User: The target is the bacterial decarboxylase NovR: MSTPLHIPSRQGQVSDAEWQVRVDLAAAYRLVAAFGWDDLVFTHITARVPGTDDQFLINPYGLLFEEITASSLVKIDVHGNKLDDSPFPVNPAGFTIHSAIHAARHDAQCVLHTHTLNGVAVSAQKHGVLPLSQQSIFVLASLAYHDYEGVALREDEKARLVADLGDRHFLMLRNHGLLTVGPTVADAFLSMYLFEAVCAIQIRALAGGGELIPVDPAIIQTAQAQARQVTHGQGAGALTWPGLLRRLDRLNPGYRQ

The starting minibinder is: MKLSEKDVKKFFDRLDKKYDKLAKKLGDGDDDDDDDEERRKKRMALAYLAFKRLKKIFKGSKDERKLFKAFQEYMKEKYFKR

This is the structural model for those sequences.
Amino acid sequence: MSTPLHIPSRQGQVSDAEWQVRVDLAAAYRLVAAFGWDDLVFTHITARVPGTDDQFLINPYGLLFEEITASSLVKIDVHGNKLDDSPFPVNPAGFTIHSAIHAARHDAQCVLHTHTLNGVAVSAQKHGVLPLSQQSIFVLASLAYHDYEGVALREDEKARLVADLGDRHFLMLRNHGLLTVGPTVADAFLSMYLFEAVCAIQIRALAGGGELIPVDPAIIQTAQAQARQVTHGQGAGALTWPGLLRRLDRLNPGYRQ
Amino acid sequence: MKLSEKDVKKFFDRLDKKYDKLAKKLGDGDDDDDDDEERRKKRMALAYLAFKRLKKIFKGSKDERKLFKAFQEYMKEKYFKR
């Protein structure tokens, strides 16, 4: 029988603003696990520490996503060096893509990456995301692609990835997985929810073997303009996040620790 | 060498202008929207690579933080302004 995991509380040791981001980020990790988007200890969600340009929060290496708490998150600099007295290591491979995006984009407060079956499957399709659902129209409005260049990220590849992403919110890493960028943890998570749903729907639609009805190109432009107006004006994450936290409080509480 | 945020922004502005002169000299003739998007991507990649080079020079100093802040402001003003 293993000893229970004990994580000393960091509440009161960080600003209230940082604590709130820690709670949201820990919740996002646990929600990723609840939706089945986790890959054991792999992939990452990173969030910028409020009031800083160059400090970030990331999961402790070795904890499963459902074990993560606000206190267990590790504060790191732009190089991935720990800035606090956390006993947990950080997986440096996971921060490489995230650090490049955080450095290049001031609005990148949260970067979220997944290796799900449906996301990887669509990322392996030459056409990428097809306009087959209303959800796909929202993703296509802000979708970028980055070609697979190997397991180890070269410095010049990081530059190409940043350029490919541009100002978009959804990045399909071909042959690899999905990535979202958001101005909050909640927004990055809700973008991933939409992205994952789009991929799942497309795989199911294509597997049926029947003729498809793509959204009419004339309608796509109108629908995308409407989606950008609604999304930019309201922040869909802020509307849905309290309900997701209540779901998590019922299913896997303790992330607030 | 000591850096100000203004110095860093001037450096990236000059780099971008150099790229404009070179791209115009090499690509004189045909412009279309696809070429403009590819030039934008190349400029962003060049700016990021220049940032990484400077970051190595100033690693571990207070000027590194100024460089990081100035680079983010340059990218915001140049590529993410509405």

Expert: All structures and binding outcomes here are predictions from modeled complexes, not measurements.

User: Binder loop residue Phe80 rests against target Arg105, Gly166 and Asp167. If we introduce p.Phe80Leu, should we expect improvement?

Expert: No, expect a large decline, with no reliable binding position. Leucine probably cannot cover these target loops as a flat aromatic ring does.

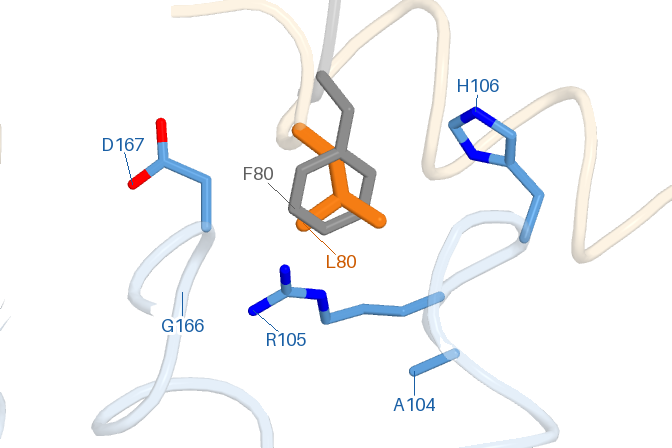
Here p.Phe80Leu is overlaid on the starting pose, old side chain gray and new orange, with target residues including Arg105 and Asp167 in blue. The close-ups each come from a single predicted structure, whose polar contacts are dashed; the description keeps to bonds found in a majority of the models.

User: Gln72, in binder helix 3, hydrogen-bonds to the backbone of target Asp53. Evaluate p.Gln72Leu: better, worse or equivalent?

Expert: A far worse predicted binder, whose placement is uncertain. Leucine's side chain cannot hydrogen-bond, which likely suits this polar patch poorly.

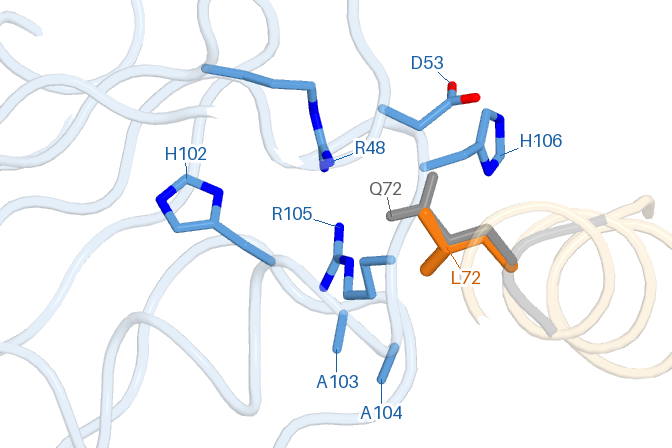
The p.Gln72Leu mutation is superimposed near target Asp53 and His102.

User: Met44, in binder helix 2, touches target Ala163. How does p.Met44Glu change binding?

Expert: It sharply erodes predicted binding, and no convincing complex forms. Pressing a carboxylate against alanine probably strips away water without supplying a compensating partner.

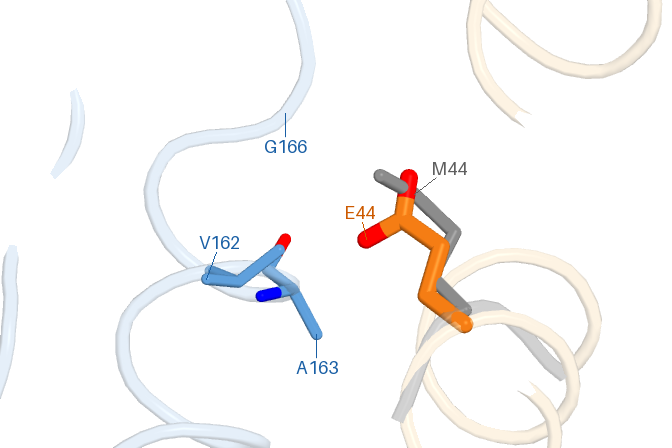
The p.Met44Glu mutation is overlaid beside target Val162, Ala163 and Gly166.

User: Binder Phe68, in helix 3, contacts target Asp53, Asp54, Val78 and Ala103. If we swap in p.Met44Ala + p.Phe68Arg + p.Phe80Tyr, does the binder hold on differently?

Expert: Yes, it is predicted to lose much of its hold, with no dependable pose. Three nonpolar contact residues become smaller, charged or more polar together, so none can be blamed alone.

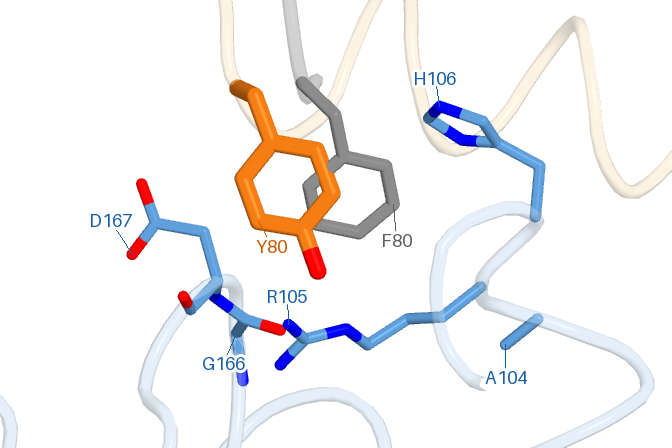
The p.Phe80Tyr mutation is overlaid near target Arg105 and Asp167.

User: Lys76, in binder helix 3, has no stable target contact. Should we expect p.Lys76Gln to help?

Expert: No, expect no meaningful change, so the starting design remains the incumbent. Glutamine finds no steady partner either. Binder Gln72 loses its hydrogen bond to target Asp53, suggesting that this particular bond is dispensable.

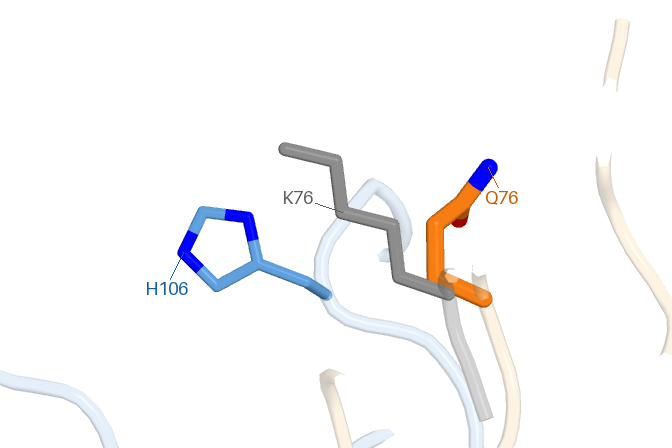
The p.Lys76Gln mutation appears with target His106.

User: Binder Lys55, in helix 2, lies against target Val78 and His79, while binder Lys69, in helix 3, grazes target Asp53. Is p.Lys55Arg + p.Lys69Leu + p.Gln72Ser better, worse or equivalent?

Expert: Worse in the prediction, with no trustworthy placement. Serine may be too short to reach the target, but the mutations' effects cannot be separated.

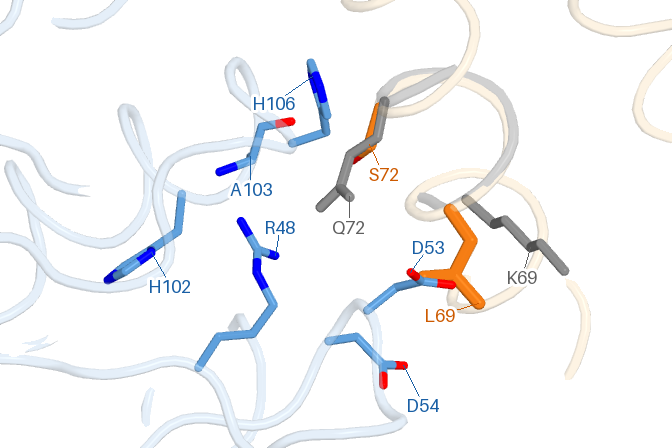
The pair p.Lys69Leu + p.Gln72Ser is superimposed near target Asp53 and Asp54.

User: What does p.Lys55Leu, at that same contact with target Val78 and His79, do to binding?

Expert: It boosts predicted binding, and this mutant becomes the incumbent. Leu55 sits against target His79, while binder Lys52 loses its salt bridge to target Glu155. Leucine plausibly offers the histidine ring a nonpolar surface without the cost of partly burying a charge.

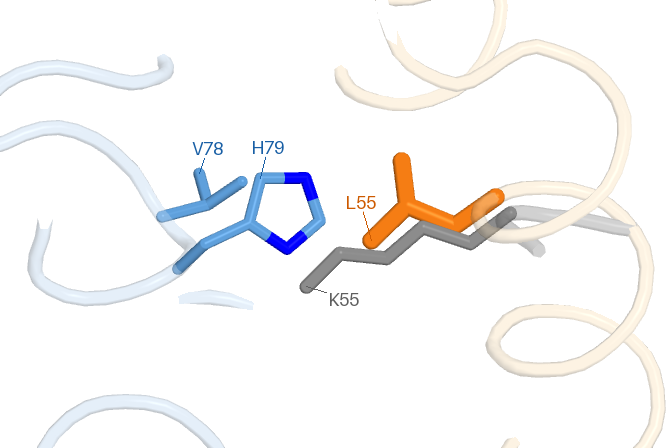
The p.Lys55Leu mutation is shown beside target Val78 and His79.

User: Binder Phe80 still meets target Arg105, Gly166 and Asp167. Does p.Phe80Leu alter the new incumbent's hold?

Expert: Yes, the modeled hold again drops steeply, leaving no clear pose. The gain from Leu55 apparently cannot make up for the missing ring.

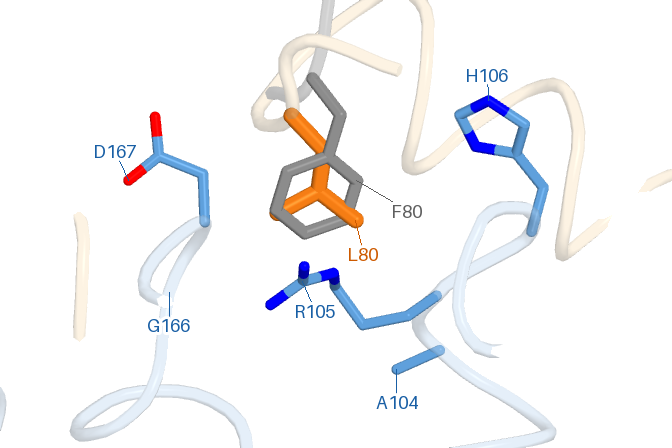
The p.Phe80Leu mutation is overlaid near target Arg105, Gly166 and Asp167.

User: Binder Lys52, in helix 2, sits near the like-charged target Lys158. In helix 3, Phe68 still spans target Asp53, Asp54, Val78 and Ala103, and binder Phe71 covers target Ala103 and Ala104. Should p.Lys52Glu + p.Phe68Leu + p.Phe71Tyr improve the binder?

Expert: Yes, improvement is expected, and all three carry forward. Glu52 forms a salt bridge with target Lys158, Leu68 retains only target Asp54, and Tyr71 keeps both alanines. Elsewhere, binder Leu49 and Glu64 gain packing against target Asp156 and His79, respectively, and binder Gln72 gains a hydrogen bond to the target's Ala103 backbone. Turning repulsion into attraction is a plausible reason, though no mutant isolates it.

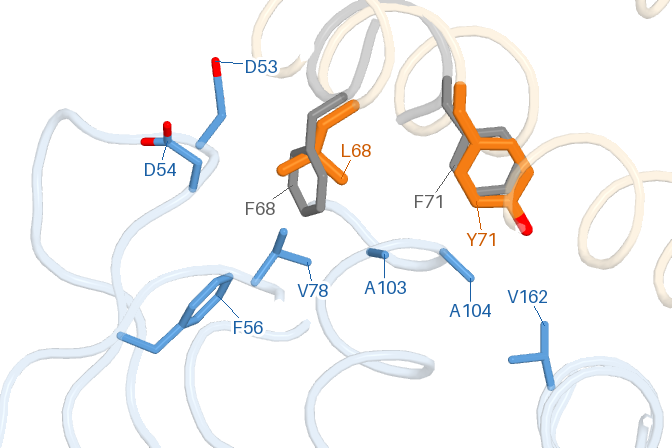
The pair p.Phe68Leu + p.Phe71Tyr appears with target Asp54, Val78, Ala103 and Ala104.

User: Lys41, in binder helix 2, leans on target Ala163 and forms a salt bridge with Asp164. Evaluate p.Lys41Tyr against the incumbent.

Expert: A much worse predicted binder, which cannot be placed with confidence. Tyrosine gives up the charge pairing, and its bulky ring may fit poorly against the target helix.

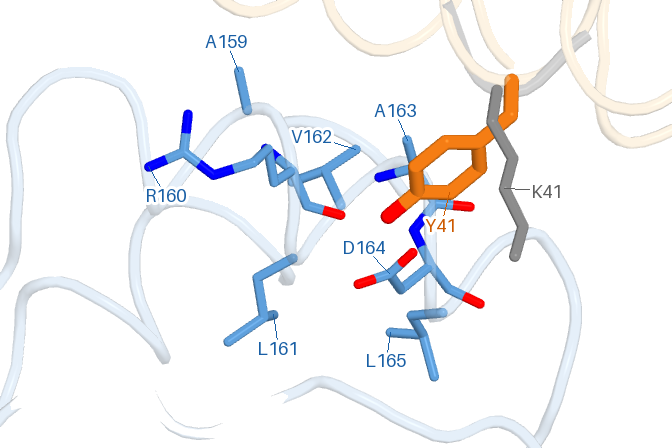
The p.Lys41Tyr mutation is superimposed beside target Ala163 and Asp164.

User: Binder Gln72 now hydrogen-bonds to the target backbone at His102 and Ala103 and touches Arg105 and His106. How does p.Gln72Asn affect binding?

Expert: It erodes predicted binding. Asn72 keeps only the Ala103 bond and the His106 contact. Binder Glu64 and Met75 also stop packing against target His79 and Ala104, respectively. The amide is the same but the side chain is one carbon shorter, so reach probably matters.

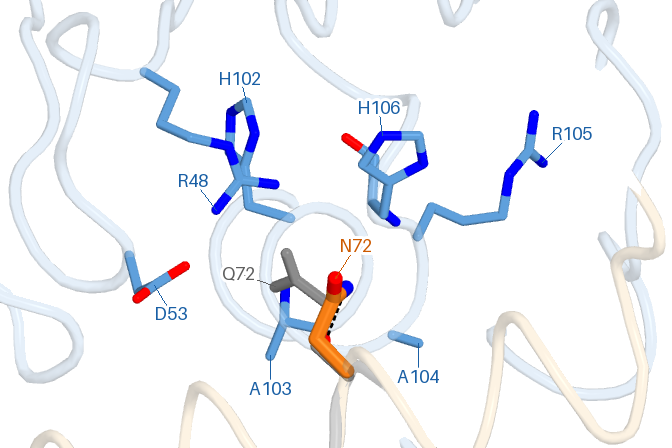
The p.Gln72Asn mutation is shown with target His102, Ala103 and His106.

User: Binder Glu52 pairs with target Lys158, and binder Tyr71 covers the two alanines. Glu64, in binder helix 3, touches and hydrogen-bonds to target His79. Does p.Glu52Asp + p.Glu64Leu + p.Tyr71Trp hold on any differently?

Expert: Yes, its predicted hold is far weaker, and its position is unresolved. A shorter acid, a lost hydrogen bond or an oversized ring could each contribute.

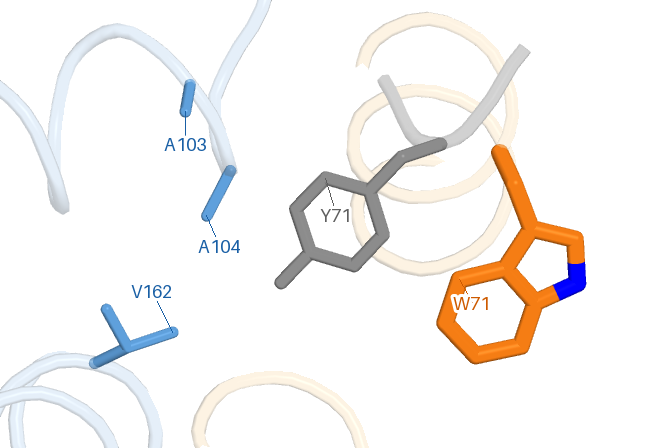
The p.Tyr71Trp mutation is overlaid near target Ala103, Ala104 and Val162.

User: If p.Gln72Arg replaces the amide bonded to target His102 and Ala103, should we expect improvement?

Expert: Yes, improvement is expected, making this the incumbent. Arg72 forms a salt bridge with target Asp53 and lies against Arg48, Arg105 and His106. Its reach and charge pairing seem to outweigh the nearby positive charge of target Arg48, the lost backbone bonds and binder Glu64's lost packing against target His79.

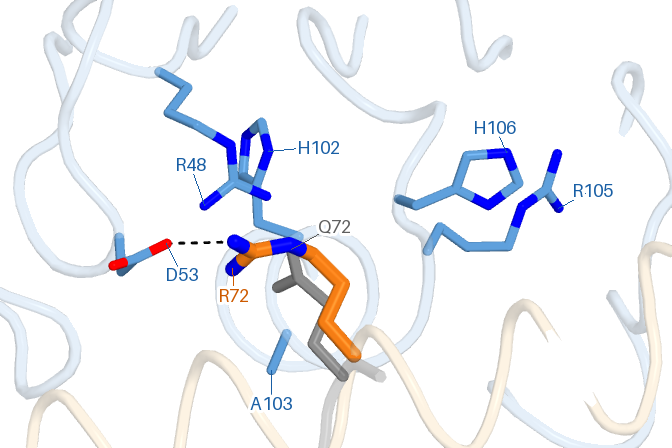
The p.Gln72Arg mutation appears among target Arg48, Asp53, Arg105 and His106.

User: Arg14, in binder helix 1, makes no lasting target contact. Is p.Arg14Lys better, worse or equivalent?

Expert: Equivalent in the prediction, so the incumbent keeps Arg14. Lysine also stays clear of the target and preserves the charge, which likely explains the result.

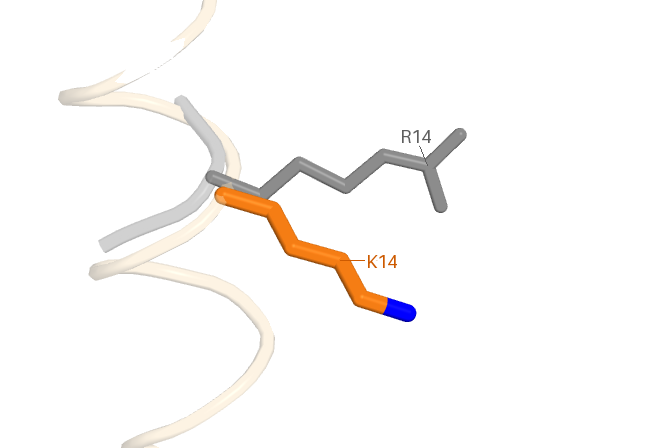
The p.Arg14Lys mutation is shown with no target residue near enough to draw.

User: Binder Asp28, in helix 1, has no steady target partner. Met44 now touches target Ala163 and Gly166, and binder Phe80 meets target Arg105, His106 and Asp167. How does p.Asp28Leu + p.Met44Ile + p.Phe80Leu change binding?

Expert: It severely erodes predicted binding, leaving no credible pose. Given its effect alone in earlier designs, p.Phe80Leu may be sufficient, although the others could contribute.

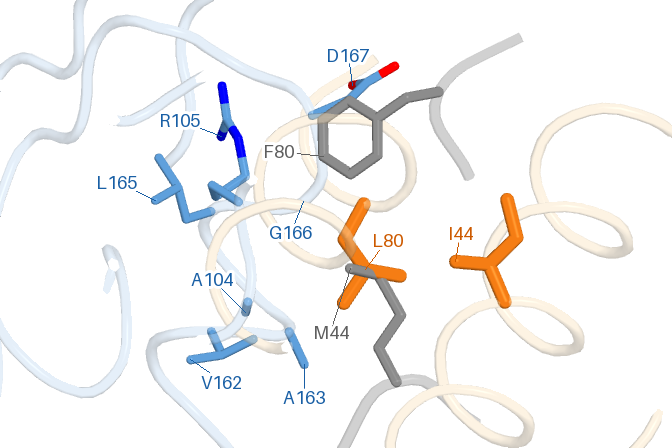
The pair p.Met44Ile + p.Phe80Leu is superimposed near target Arg105, Ala163 and Asp167.

User: Binder Leu26, in helix 1, and Asp32, in a loop, lack consistent target contacts, unlike Met44. Does p.Leu26Ala + p.Asp32Ser + p.Met44Ile change the hold?

Expert: Yes, the computed hold falls greatly, with no settled placement. Branched isoleucine may fit target Ala163 and Gly166 less well than flexible methionine, but the other mutations might instead disturb the binder's fold.

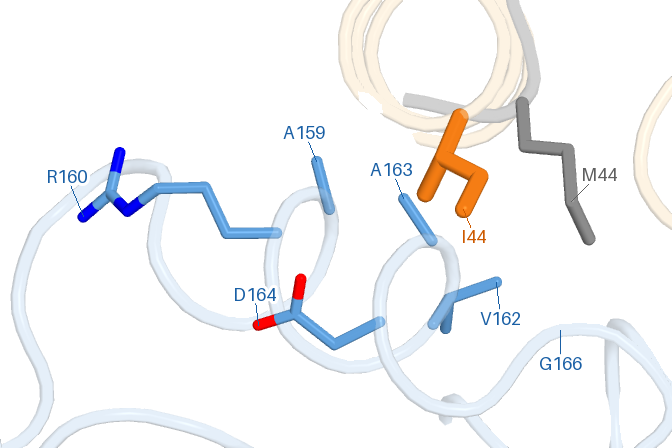
The p.Met44Ile mutation is overlaid beside target Ala163 and Gly166.

User: Which design comes out best?

Expert: The incumbent, carrying p.Lys52Glu + p.Lys55Leu + p.Phe68Leu + p.Phe71Tyr + p.Gln72Arg, has a confidently modeled interface and is predicted to bind far better than the start: MKLSEKDVKKFFDRLDKKYDKLAKKLGDGDDDDDDDEERRKKRMALAYLAFERLLKIFKGSKDERKLLKAYREYMKEKYFKR

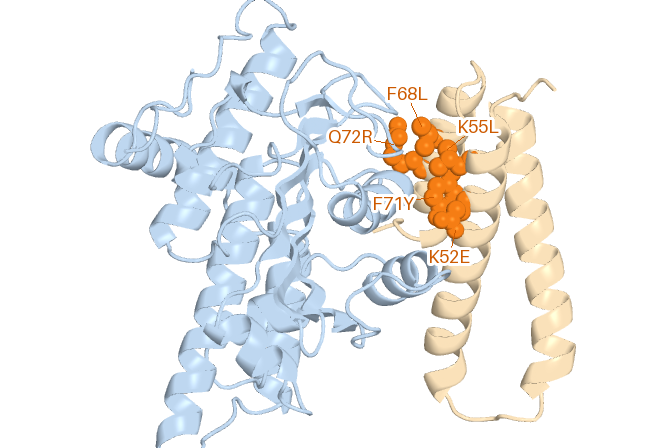
The final complex shows the target in pale blue and the binder in pale orange, with mutated side chains as orange spheres.

User: What does this target want from a binder?

Expert: The predictions favor nonpolar packing from binder helices 2 and 3, bordered by complementary charges. Binder Met44, Ala45, Tyr48 and Leu49 cover the target helix around Ala159 and Ala163, while binder Phe51, Tyr71 and Met75 cover target Ala103 and Ala104. Of these, only Met44 is mutated alone, and methionine is preferred. Leucine is favored at binder position 55, against target His79, and phenylalanine at 80, against the target loops.

For charge, the models favor binder Lys41 facing target Asp164, a long Arg72 reaching target Asp53 and, less certainly, Glu52 facing target Lys158. They disfavor leucine at 80, tyrosine at 41, an acid at 44, and short or nonpolar side chains at 72. Mild changes at positions without steady target contact are expected to offer little.